Student: What is the target?

Tutor: A candidate secreted effector protein from Blumeria hordei, the barley powdery mildew fungus, or possibly one domain of it. The site consists mostly of loops, with some helix and strand.

Student: Here is the target sequence: MKFFSSASTAALTCLLSLVPVAHGEPYFKCTQNTIFTMAELQRDKVYFLETNAKHGDPLGPNGEAYPTHRYSMIPNRGYTTTYLFQLVDEAPTFRVFEKQSREFYPCNLIEN

And the starting antibody Fv, numbered sequentially along each chain: VH: QVQLVQSGGGVVQPGRSLKLSCLASGYTFLDSSMNWVKQRPGRGLEWIGRIEAQLDIIHYNQDFKDRFTISRDKSKNTLYLQMNSLRPEDTAVYYCARNKNGPAADWGQGTLVTVSS VL: DIQMTQSPSTLSASVGDRVTITCKASENVYRSVSWYQQKPGKAPKLLIYGASTLQTGVPSRFSGSGSGTDFTLTISSLQPDDFATYYCGQKSWSSDTFGQGTKVEVK

The two are predicted to dock like this:
């Protein structure tokens, strides 16, 4: 998995263009055909840190903060987009958001 | 209906070990994180630790992590608390609890452990 | 560790009274506070989570408020079934902490 804190890399986006997602593997779908598979997030769980959570990040249903990772890249449309990932203590284990206009919007979990 | 049925308590001498069990039903066992909580007679609630839902990440209260181990058996829908080197101050009721929407929403009936000579 | 300081320790009240219990966290816990009711010989029962969200099946006379470090449980009109011990609890990723409890007893 290729979650980098402040470093913007295109490596994950390039892998998304090549990653097969049709075999029933759950994935999060963001805008601009950007996806993050469950397997990718599970492999990189070590990058999710409580100290990365910031005021204003999405909270859980109990109002709690979660271990967080941030990743910025340039998807197909050529502008930098920030993604926020949270490690959650209930299924499905992760939450994924895309930042637009200073707001975080959830990416949709697709299962089969 | 969610149920947490506890067993494994009893009276033991200091220095001995016990393993408590918590049998879960009524939900998909690995969808929720689960906790152990201690309550000494006439005293408040004290969190021992939690095992996370899908992942085998376990968090401990530092006061317990040297002597107590949390584990689970997915095939038996059972959560365990292994308690070693028991002391008289470990005399308490021990609860298992399942987290839902964040906090501990479902609780077992409690298991009494008595540590005395 | 995050400490939860609950007050008062004991509260004498009559049926119909408005009861207020407070809980203070030693550091910011956002809204990650829950309130529990416990009667002798029974497991705790979740009343409120996320500081203010009422658990299903809990009477509407119970309410919660607060964020950050200061939290309150209120019983608007105490009923006979409400004499019990109440705990606040915070949940973080790596640890949980309970307040020491408030016993609400017959005046």
């Amino acid at each position: 998995m290729k979650f980098f804190s402040s470093a913007s890399t295109a490596a994950l986006t390039c892998l998304l263009s090549l990653v097969p997602v049709a075999h029933g593997e759950p994935y999060f779908k963001c805008t601009q055909n950007t996806i993050f598979t469950m397997a990718e997030l599970q492999r990189d769980k070590v990058y999710f840190l409580e100290t990365n959570a910031k005021h204003g990040d999405p909270l859980g249903p109990n109002g709690e903060a979660y271990p967080t990772h941030r990743y910025s890249m340039i998807p197909n449309r050529g502008y930098t987009t920030t993604y926020l990932f949270q490690l959650v203590d209930e299924a499905p284990t992760f939450r994924v958001f895309e930042k637009q206009s200073r707001e975080f919007y959830p990416c949709n979990l697709i299962e089969n | 209906q969610v149920q947490l049925v506890q067993s494994g308590g009893g009276v033991v001498q200091p220095g001995r070990s016990l393993k408590l069990s918590c049998l879960a039903s009524g939900y998909t066992f690995l969808d929720s994180s689960m906790n152990w909580v201690k309550q000494r007679p006439g005293r408040g609630l004290e969190w021992i630790g939690r095992i996370e839902a899908q992942l085998d990440i376990i968090h401990y209260n530092q006061d317990f992590k040297d002597r107590f181990t949390i584990s689970r058996d997915k095939s038996k829908n059972t959560l365990y608390l292994q308690m070693n080197s028991l002391r008289p101050e470990d005399t308490a009721v021990y609860y298992c609890a399942r987290n839902k929407n964040g906090p501990a929403a479902d609780w077992g009936q409690g298991t009494l452990v008595t540590v005395s000579s | 560790d995050i400490q939860m300081t609950q007050s008062p320790s004991t509260l004498s009240a009559s049926v119909g009274d408005r009861v207020t219990i407070t809980c203070k966290a030693s550091e910011n816990v956002y809204r990650s506070v829950s309130w529990y009711q416990q009667k002798p010989g029974k497991a705790p029962k979740l009343l409120i989570y996320g500081a203010s969200t009422l658990q299903t099946g809990v009477p509407s006379r119970f309410s919660g408020s607060g964020s950050g470090t200061d939290f309150t449980l209120t019983i608007s009109s105490l009923q006979p079934d409400d004499f019990a011990t109440y705990y606040c609890g915070q949940k973080s990723w790596s640890s949980d902490t309970f307040g020491q409890g408030t016993k609400v007893e017959v005046k």

How does it sit on the site?

Tutor: Every structure and binding change here is a computer prediction, not a measurement. The heavy chain mainly meets target Asp89 to Thr93. The light chain covers the target loop from Leu59 to Pro67 and also reaches Asp89. Each variant is compared with the incumbent, the best design so far.

Student: What does heavy-chain Ser33 to His do, in CDR-H1?

Tutor: The predicted effect is strongly negative. Serine hydrogen-bonds to both the backbone and side chain of target Asp89. With histidine there is no reliable pose, suggesting that the ring is too bulky for so close an approach.

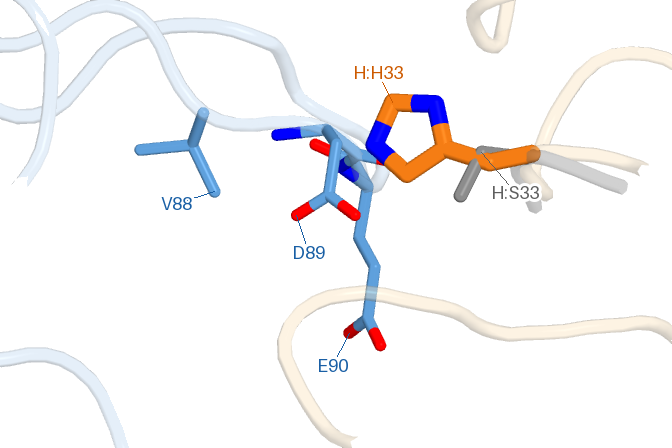
Heavy-chain Ser33 to His, overlaid on the earlier pose near target Val88, Asp89 and Glu90, with the old side chain gray, the new one orange and target residues blue. Only one of the repeated predictions is pictured each time, with dashes for its possible hydrogen bonds; a bond that most other predictions lack is treated as absent in the text.

Student: And light-chain Tyr49 to Asn, in the framework?

Tutor: Predicted affinity is essentially unchanged. Either residue rests against target Asn62, which gains a hydrogen bond from light-chain Ser34. The ring seems dispensable, but tyrosine stays.

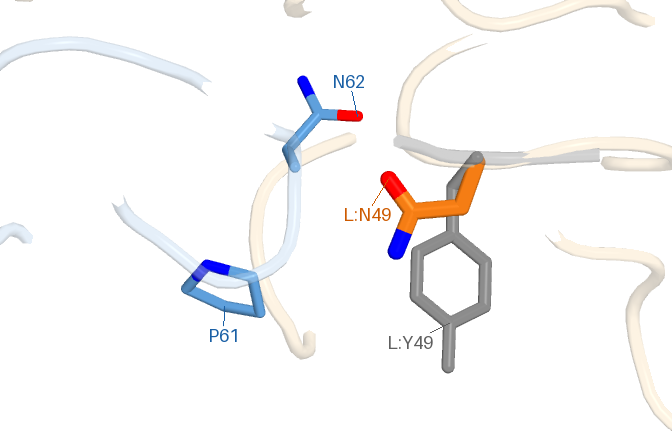
Light-chain Tyr49 to Asn, beside target Pro61 and Asn62.

Student: What about light-chain Lys91 to Asn, in CDR-L3?

Tutor: That is expected to reduce affinity sharply. Lysine forms salt bridges with target Glu64 and Asp89, joining both parts of the site. Short, neutral asparagine can form neither, which probably explains why no dependable pose emerges.

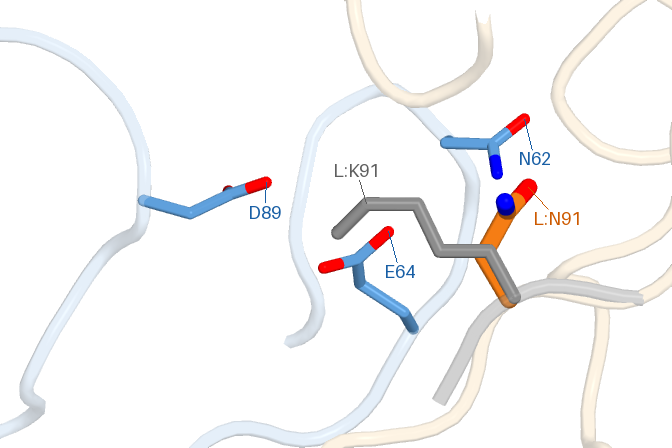
Light-chain Lys91 to Asn, overlaid on the earlier pose near target Asn62, Glu64 and Asp89.

Student: Heavy-chain Leu30 to Gly, in CDR-H1?

Tutor: It is computed to be unfavorable, and the pose becomes uncertain. Leucine has no consistent target contact, so contacts don't explain this. Glycine may loosen the loop.

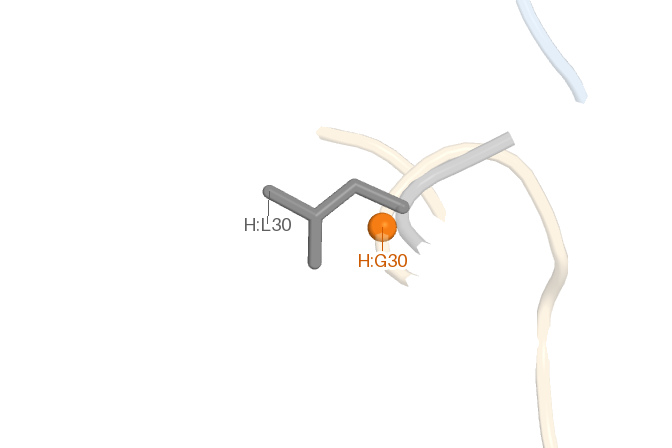
Heavy-chain Leu30 to Gly, overlaid on the earlier pose, with no target residue close enough to draw.

Student: How does light-chain Ser94 to Asn fare, in CDR-L3?

Tutor: Its predicted effect is very negative. Serine only grazes target Glu50, yet the variant cannot be placed with confidence. So slight a contact hardly accounts for that.

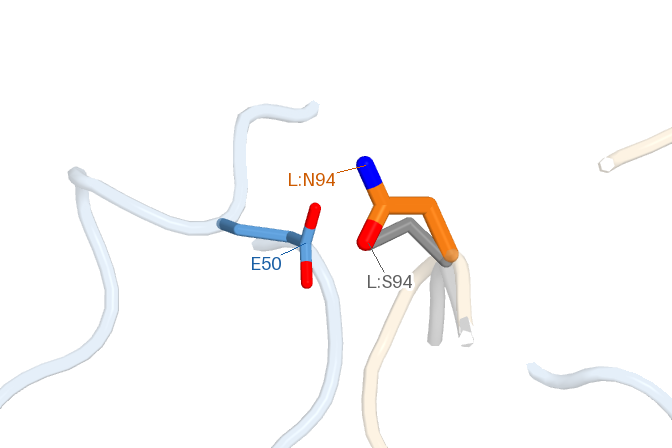
Light-chain Ser94 to Asn, overlaid on the earlier pose near target Glu50.

Student: And heavy-chain Lys100 to Pro, in CDR-H3?

Tutor: A large reduction in affinity is expected. Lysine lightly touches target Glu90, whose charge it complements. Proline removes that charge and constrains the backbone, and either could explain the lack of a reliable pose.

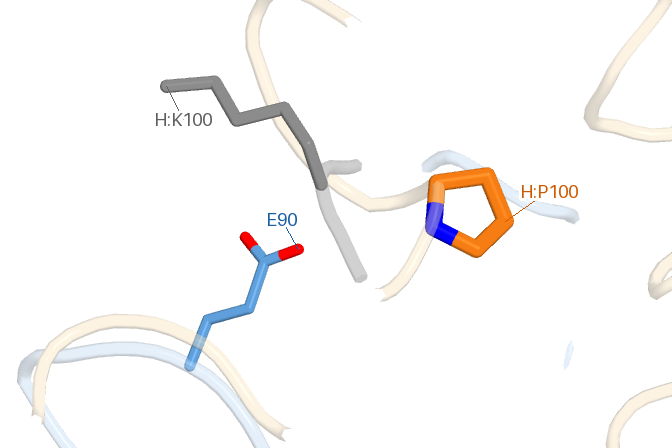
Heavy-chain Lys100 to Pro, overlaid on the earlier pose near target Glu90.

Student: What about heavy-chain Ser33 to Ala?

Tutor: The predicted effect is positive, and this becomes the incumbent. Alanine gives up serine's hydroxyl bonds and only brushes target Asp89, while light-chain Ser32 loses a hydrogen bond to target Asn62. Those losses don't explain a gain, but together with histidine they suggest that smallness matters more here than hydrogen bonding.

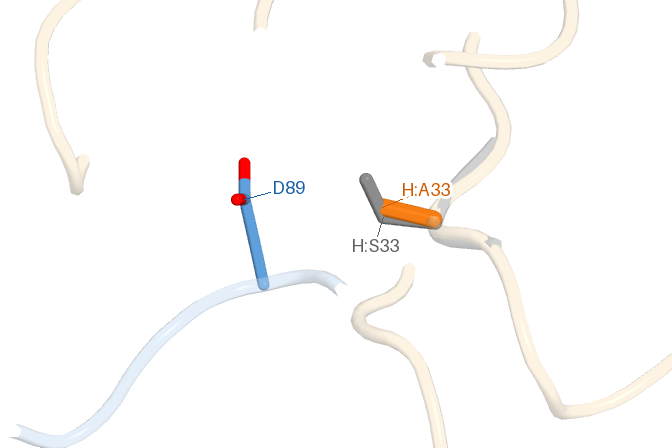
Heavy-chain Ser33 to Ala, beside target Asp89.

Student: Light-chain Ser34 to Lys, in CDR-L1?

Tutor: This is expected to reduce affinity. Serine just reaches target Asn62, whereas lysine finds no lasting partner. Heavy-chain Lys100 also loses a salt bridge with target Glu90, and light-chain Lys91 its packing against target Glu64. The long side chain may disturb its neighbors.

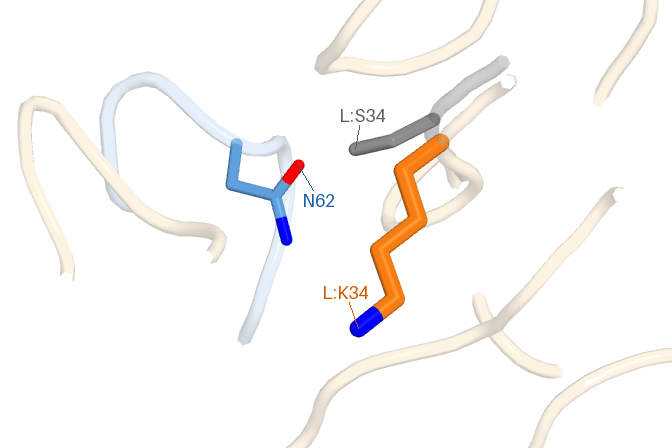
Light-chain Ser34 to Lys, near target Asn62.

Student: What happens with heavy-chain Asn101 to Phe, in CDR-H3?

Tutor: It is computed to be highly unfavorable. Asparagine lies against target Pro61, and its backbone hydrogen-bonds to target Glu90. Phenylalanine yields no trustworthy pose, perhaps because its ring won't fit between them.

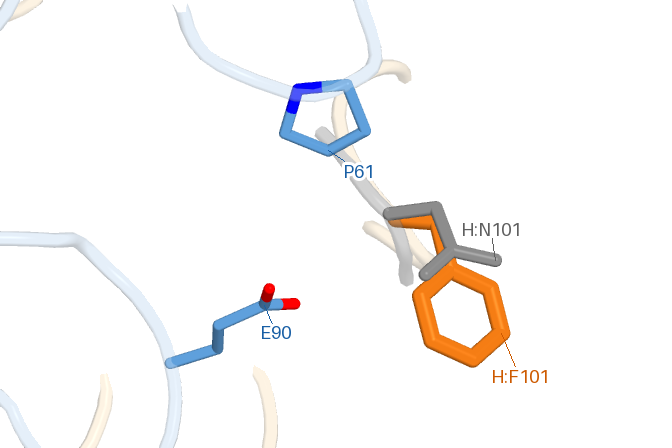
Heavy-chain Asn101 to Phe, near target Pro61 and Glu90.

Student: And heavy-chain Asn101 to His?

Tutor: The predicted effect is strongly negative, again with an uncertain pose. A polar ring does not rescue the position, so size or shape is the likelier problem beside target Pro61 and Glu90.

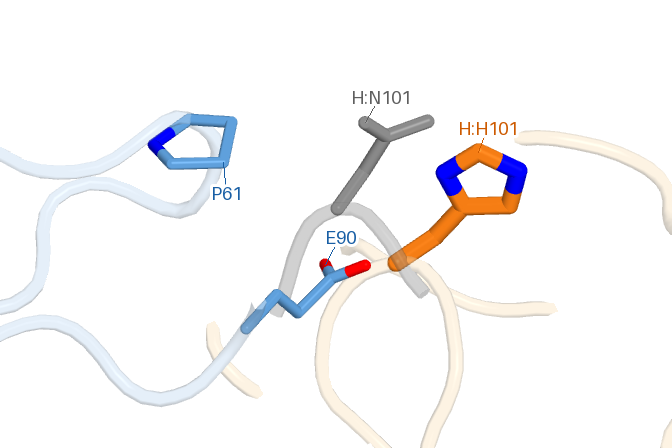
Heavy-chain Asn101 to His, near target Pro61 and Glu90.

Student: Light-chain Ser94 to Phe?

Tutor: Affinity is expected to fall steeply. The ring presses on target Glu50, which serine only skims, but light-chain Tyr30 and Arg31 lose their packing against target Leu59 and Gly63, respectively. The salt bridge from heavy-chain Lys100 to target Glu90 also goes. Given the asparagine result, extra bulk here may displace the antibody.

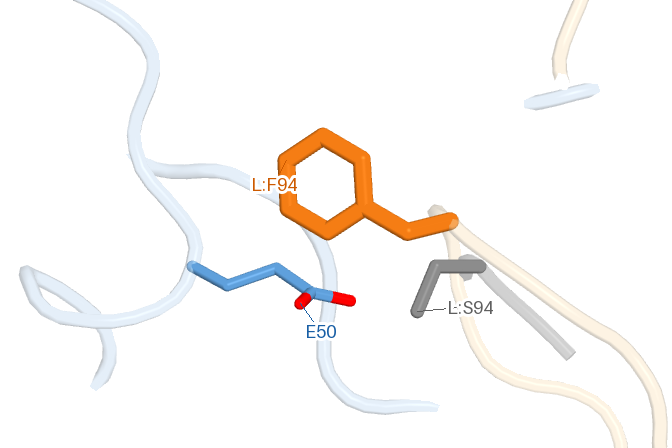
Light-chain Ser94 to Phe, beside target Glu50.

Student: How about light-chain Gly50 to Leu, in CDR-L2?

Tutor: The computed result is very unfavorable. Glycine's backbone hydrogen-bonds to target Asn62, and leucine leaves the pose unresolved. A side chain probably obstructs this close approach.

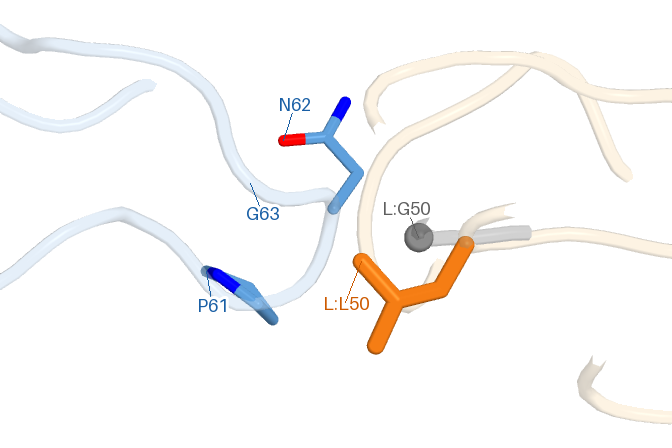
Light-chain Gly50 to Leu, near target Pro61, Asn62 and Gly63.

Student: Heavy-chain Asp31 to Lys, in CDR-H1?

Tutor: That is expected to reduce affinity greatly. Aspartate sits against target Ala91, with a hydrogen bond between their backbones. Lysine gives no convincing pose, although these contacts don't reveal whether length or charge is responsible. Adding positive charge near an acidic site evidently need not help.

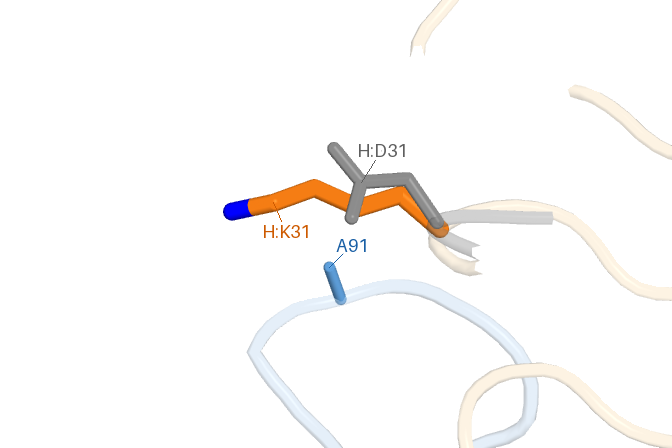
Heavy-chain Asp31 to Lys, overlaid on the earlier pose near target Ala91.

Student: What does light-chain Tyr30 to Leu do, in CDR-L1?

Tutor: It is expected to enhance affinity, and it joins heavy-chain Ala33 in the incumbent. Tyrosine leans on target Leu59 and Ala65, while leucine lightly touches both, plus target Gly63 and Glu64. Light-chain Ser32 loses its backbone hydrogen bond with target Asn62, but a smaller aliphatic side chain may follow this loop better.

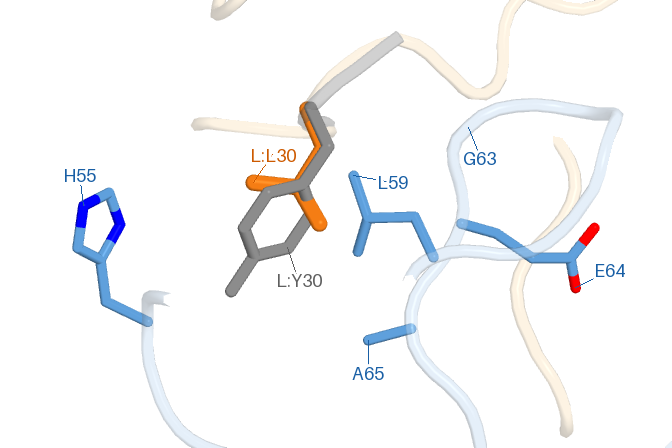
Light-chain Tyr30 to Leu, near target His55, Leu59, Gly63, Glu64 and Ala65.

Student: And light-chain Leu30 to Val?

Tutor: The predicted effect is negative. Valine still brushes target Leu59 and Gly63 but misses Glu64 and Ala65, and light-chain Arg31 loses its backbone hydrogen bond with target Gly63. Valine seems too short.

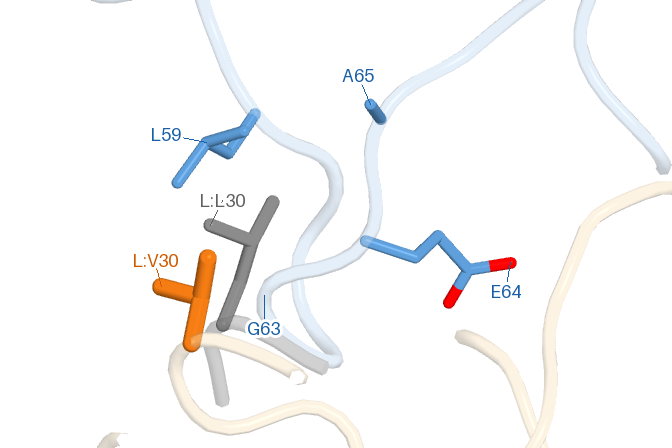
Light-chain Leu30 to Val, near target Leu59, Gly63, Glu64 and Ala65.

Student: What about heavy-chain Glu52 to Gly, in CDR-H2?

Tutor: This is computed to be favorable and is carried forward. Glutamate puts a negative charge close to target Asp89. Glycine makes no regular contact, so relief of repulsion is the likely benefit. Around target Asn62, light-chain Tyr49 gains packing while light-chain Gly50 loses its hydrogen bond.

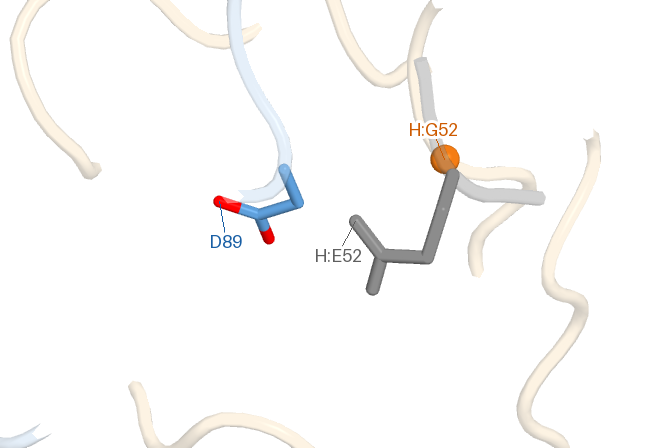
Heavy-chain Glu52 to Gly, near target Asp89.

Student: Light-chain Ser32 to Lys, in CDR-L1?

Tutor: A strongly negative effect is predicted. Serine nestles against target Glu64. Lysine might seem a natural partner for that acid, but no credible pose results, possibly for lack of room.

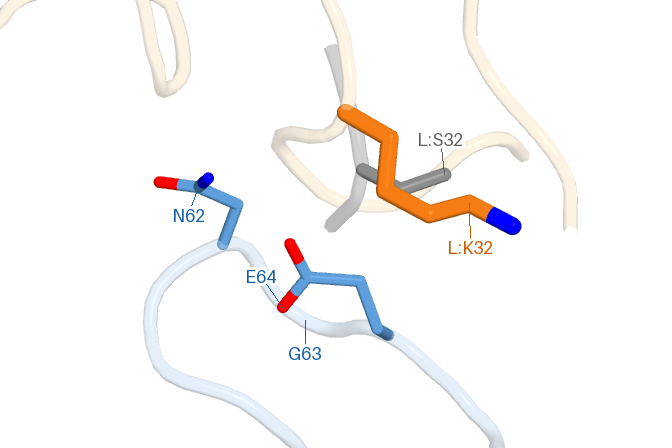
Light-chain Ser32 to Lys, overlaid near target Asn62, Gly63 and Glu64.

Student: And light-chain Leu30 to Ile?

Tutor: The computed effect is about neutral, so leucine stays. In this incumbent leucine rests on target Ala65, whereas isoleucine rests on target Leu59, and light-chain Gly50 regains its hydrogen bond to target Asn62. Either medium-sized aliphatic residue appears to fit.

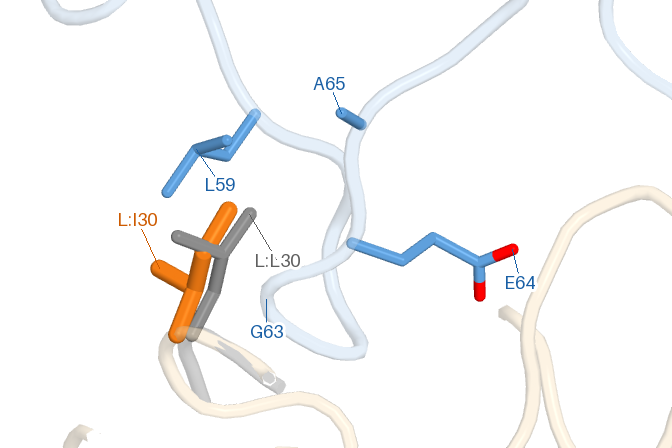
Light-chain Leu30 to Ile, near target Leu59, Gly63, Glu64 and Ala65.

Student: Which design is best overall?

Tutor: The one combining heavy-chain Ser33 to Ala, heavy-chain Glu52 to Gly and light-chain Tyr30 to Leu. It is expected to bind far better than the start, and its modelled interface is confident. Its sequence is: VH: QVQLVQSGGGVVQPGRSLKLSCLASGYTFLDSAMNWVKQRPGRGLEWIGRIGAQLDIIHYNQDFKDRFTISRDKSKNTLYLQMNSLRPEDTAVYYCARNKNGPAADWGQGTLVTVSS VL: DIQMTQSPSTLSASVGDRVTITCKASENVLRSVSWYQQKPGKAPKLLIYGASTLQTGVPSRFSGSGSGTDFTLTISSLQPDDFATYYCGQKSWSSDTFGQGTKVEVK

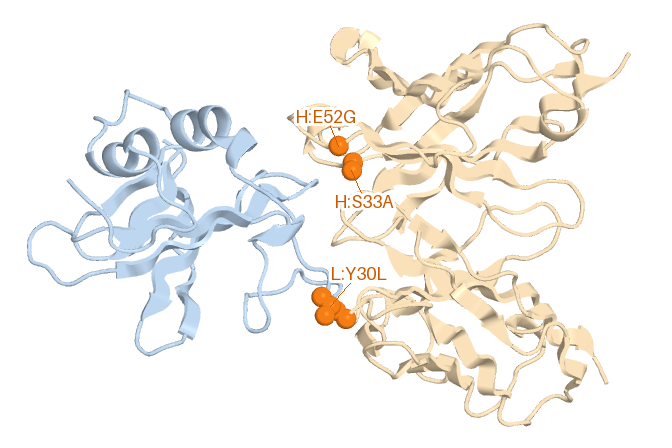
The final complex, with the target pale blue, the binder pale orange and the side chains that differ from the start as orange spheres.

Student: So what does this target want from a binder?

Tutor: The predictions favor well-placed positive charge at its acidic residues. Light-chain Lys91 bridges target Glu64 and Asp89, and heavy-chain Arg50 also pairs with Asp89. Heavy-chain position 52, nearby, does better with glycine than with an acid.

They also favor close backbone contact: heavy-chain Asp31, Ala33 and Asn101 bond to target Ala91, Asp89 and Glu90, respectively, and light-chain Arg31 to target Gly63. Light-chain position 30 suits leucine or isoleucine. Light-chain Trp93 covers target Glu50, Pro67 and Leu87 to Asp89, though no variant tests it.

Keep heavy-chain position 33 and light-chain positions 32, 34, 50 and 94 small, and retain heavy-chain Leu30, Asp31 and Lys100. Avoid rings at heavy-chain position 101, and avoid adding lysine merely because the site is acidic.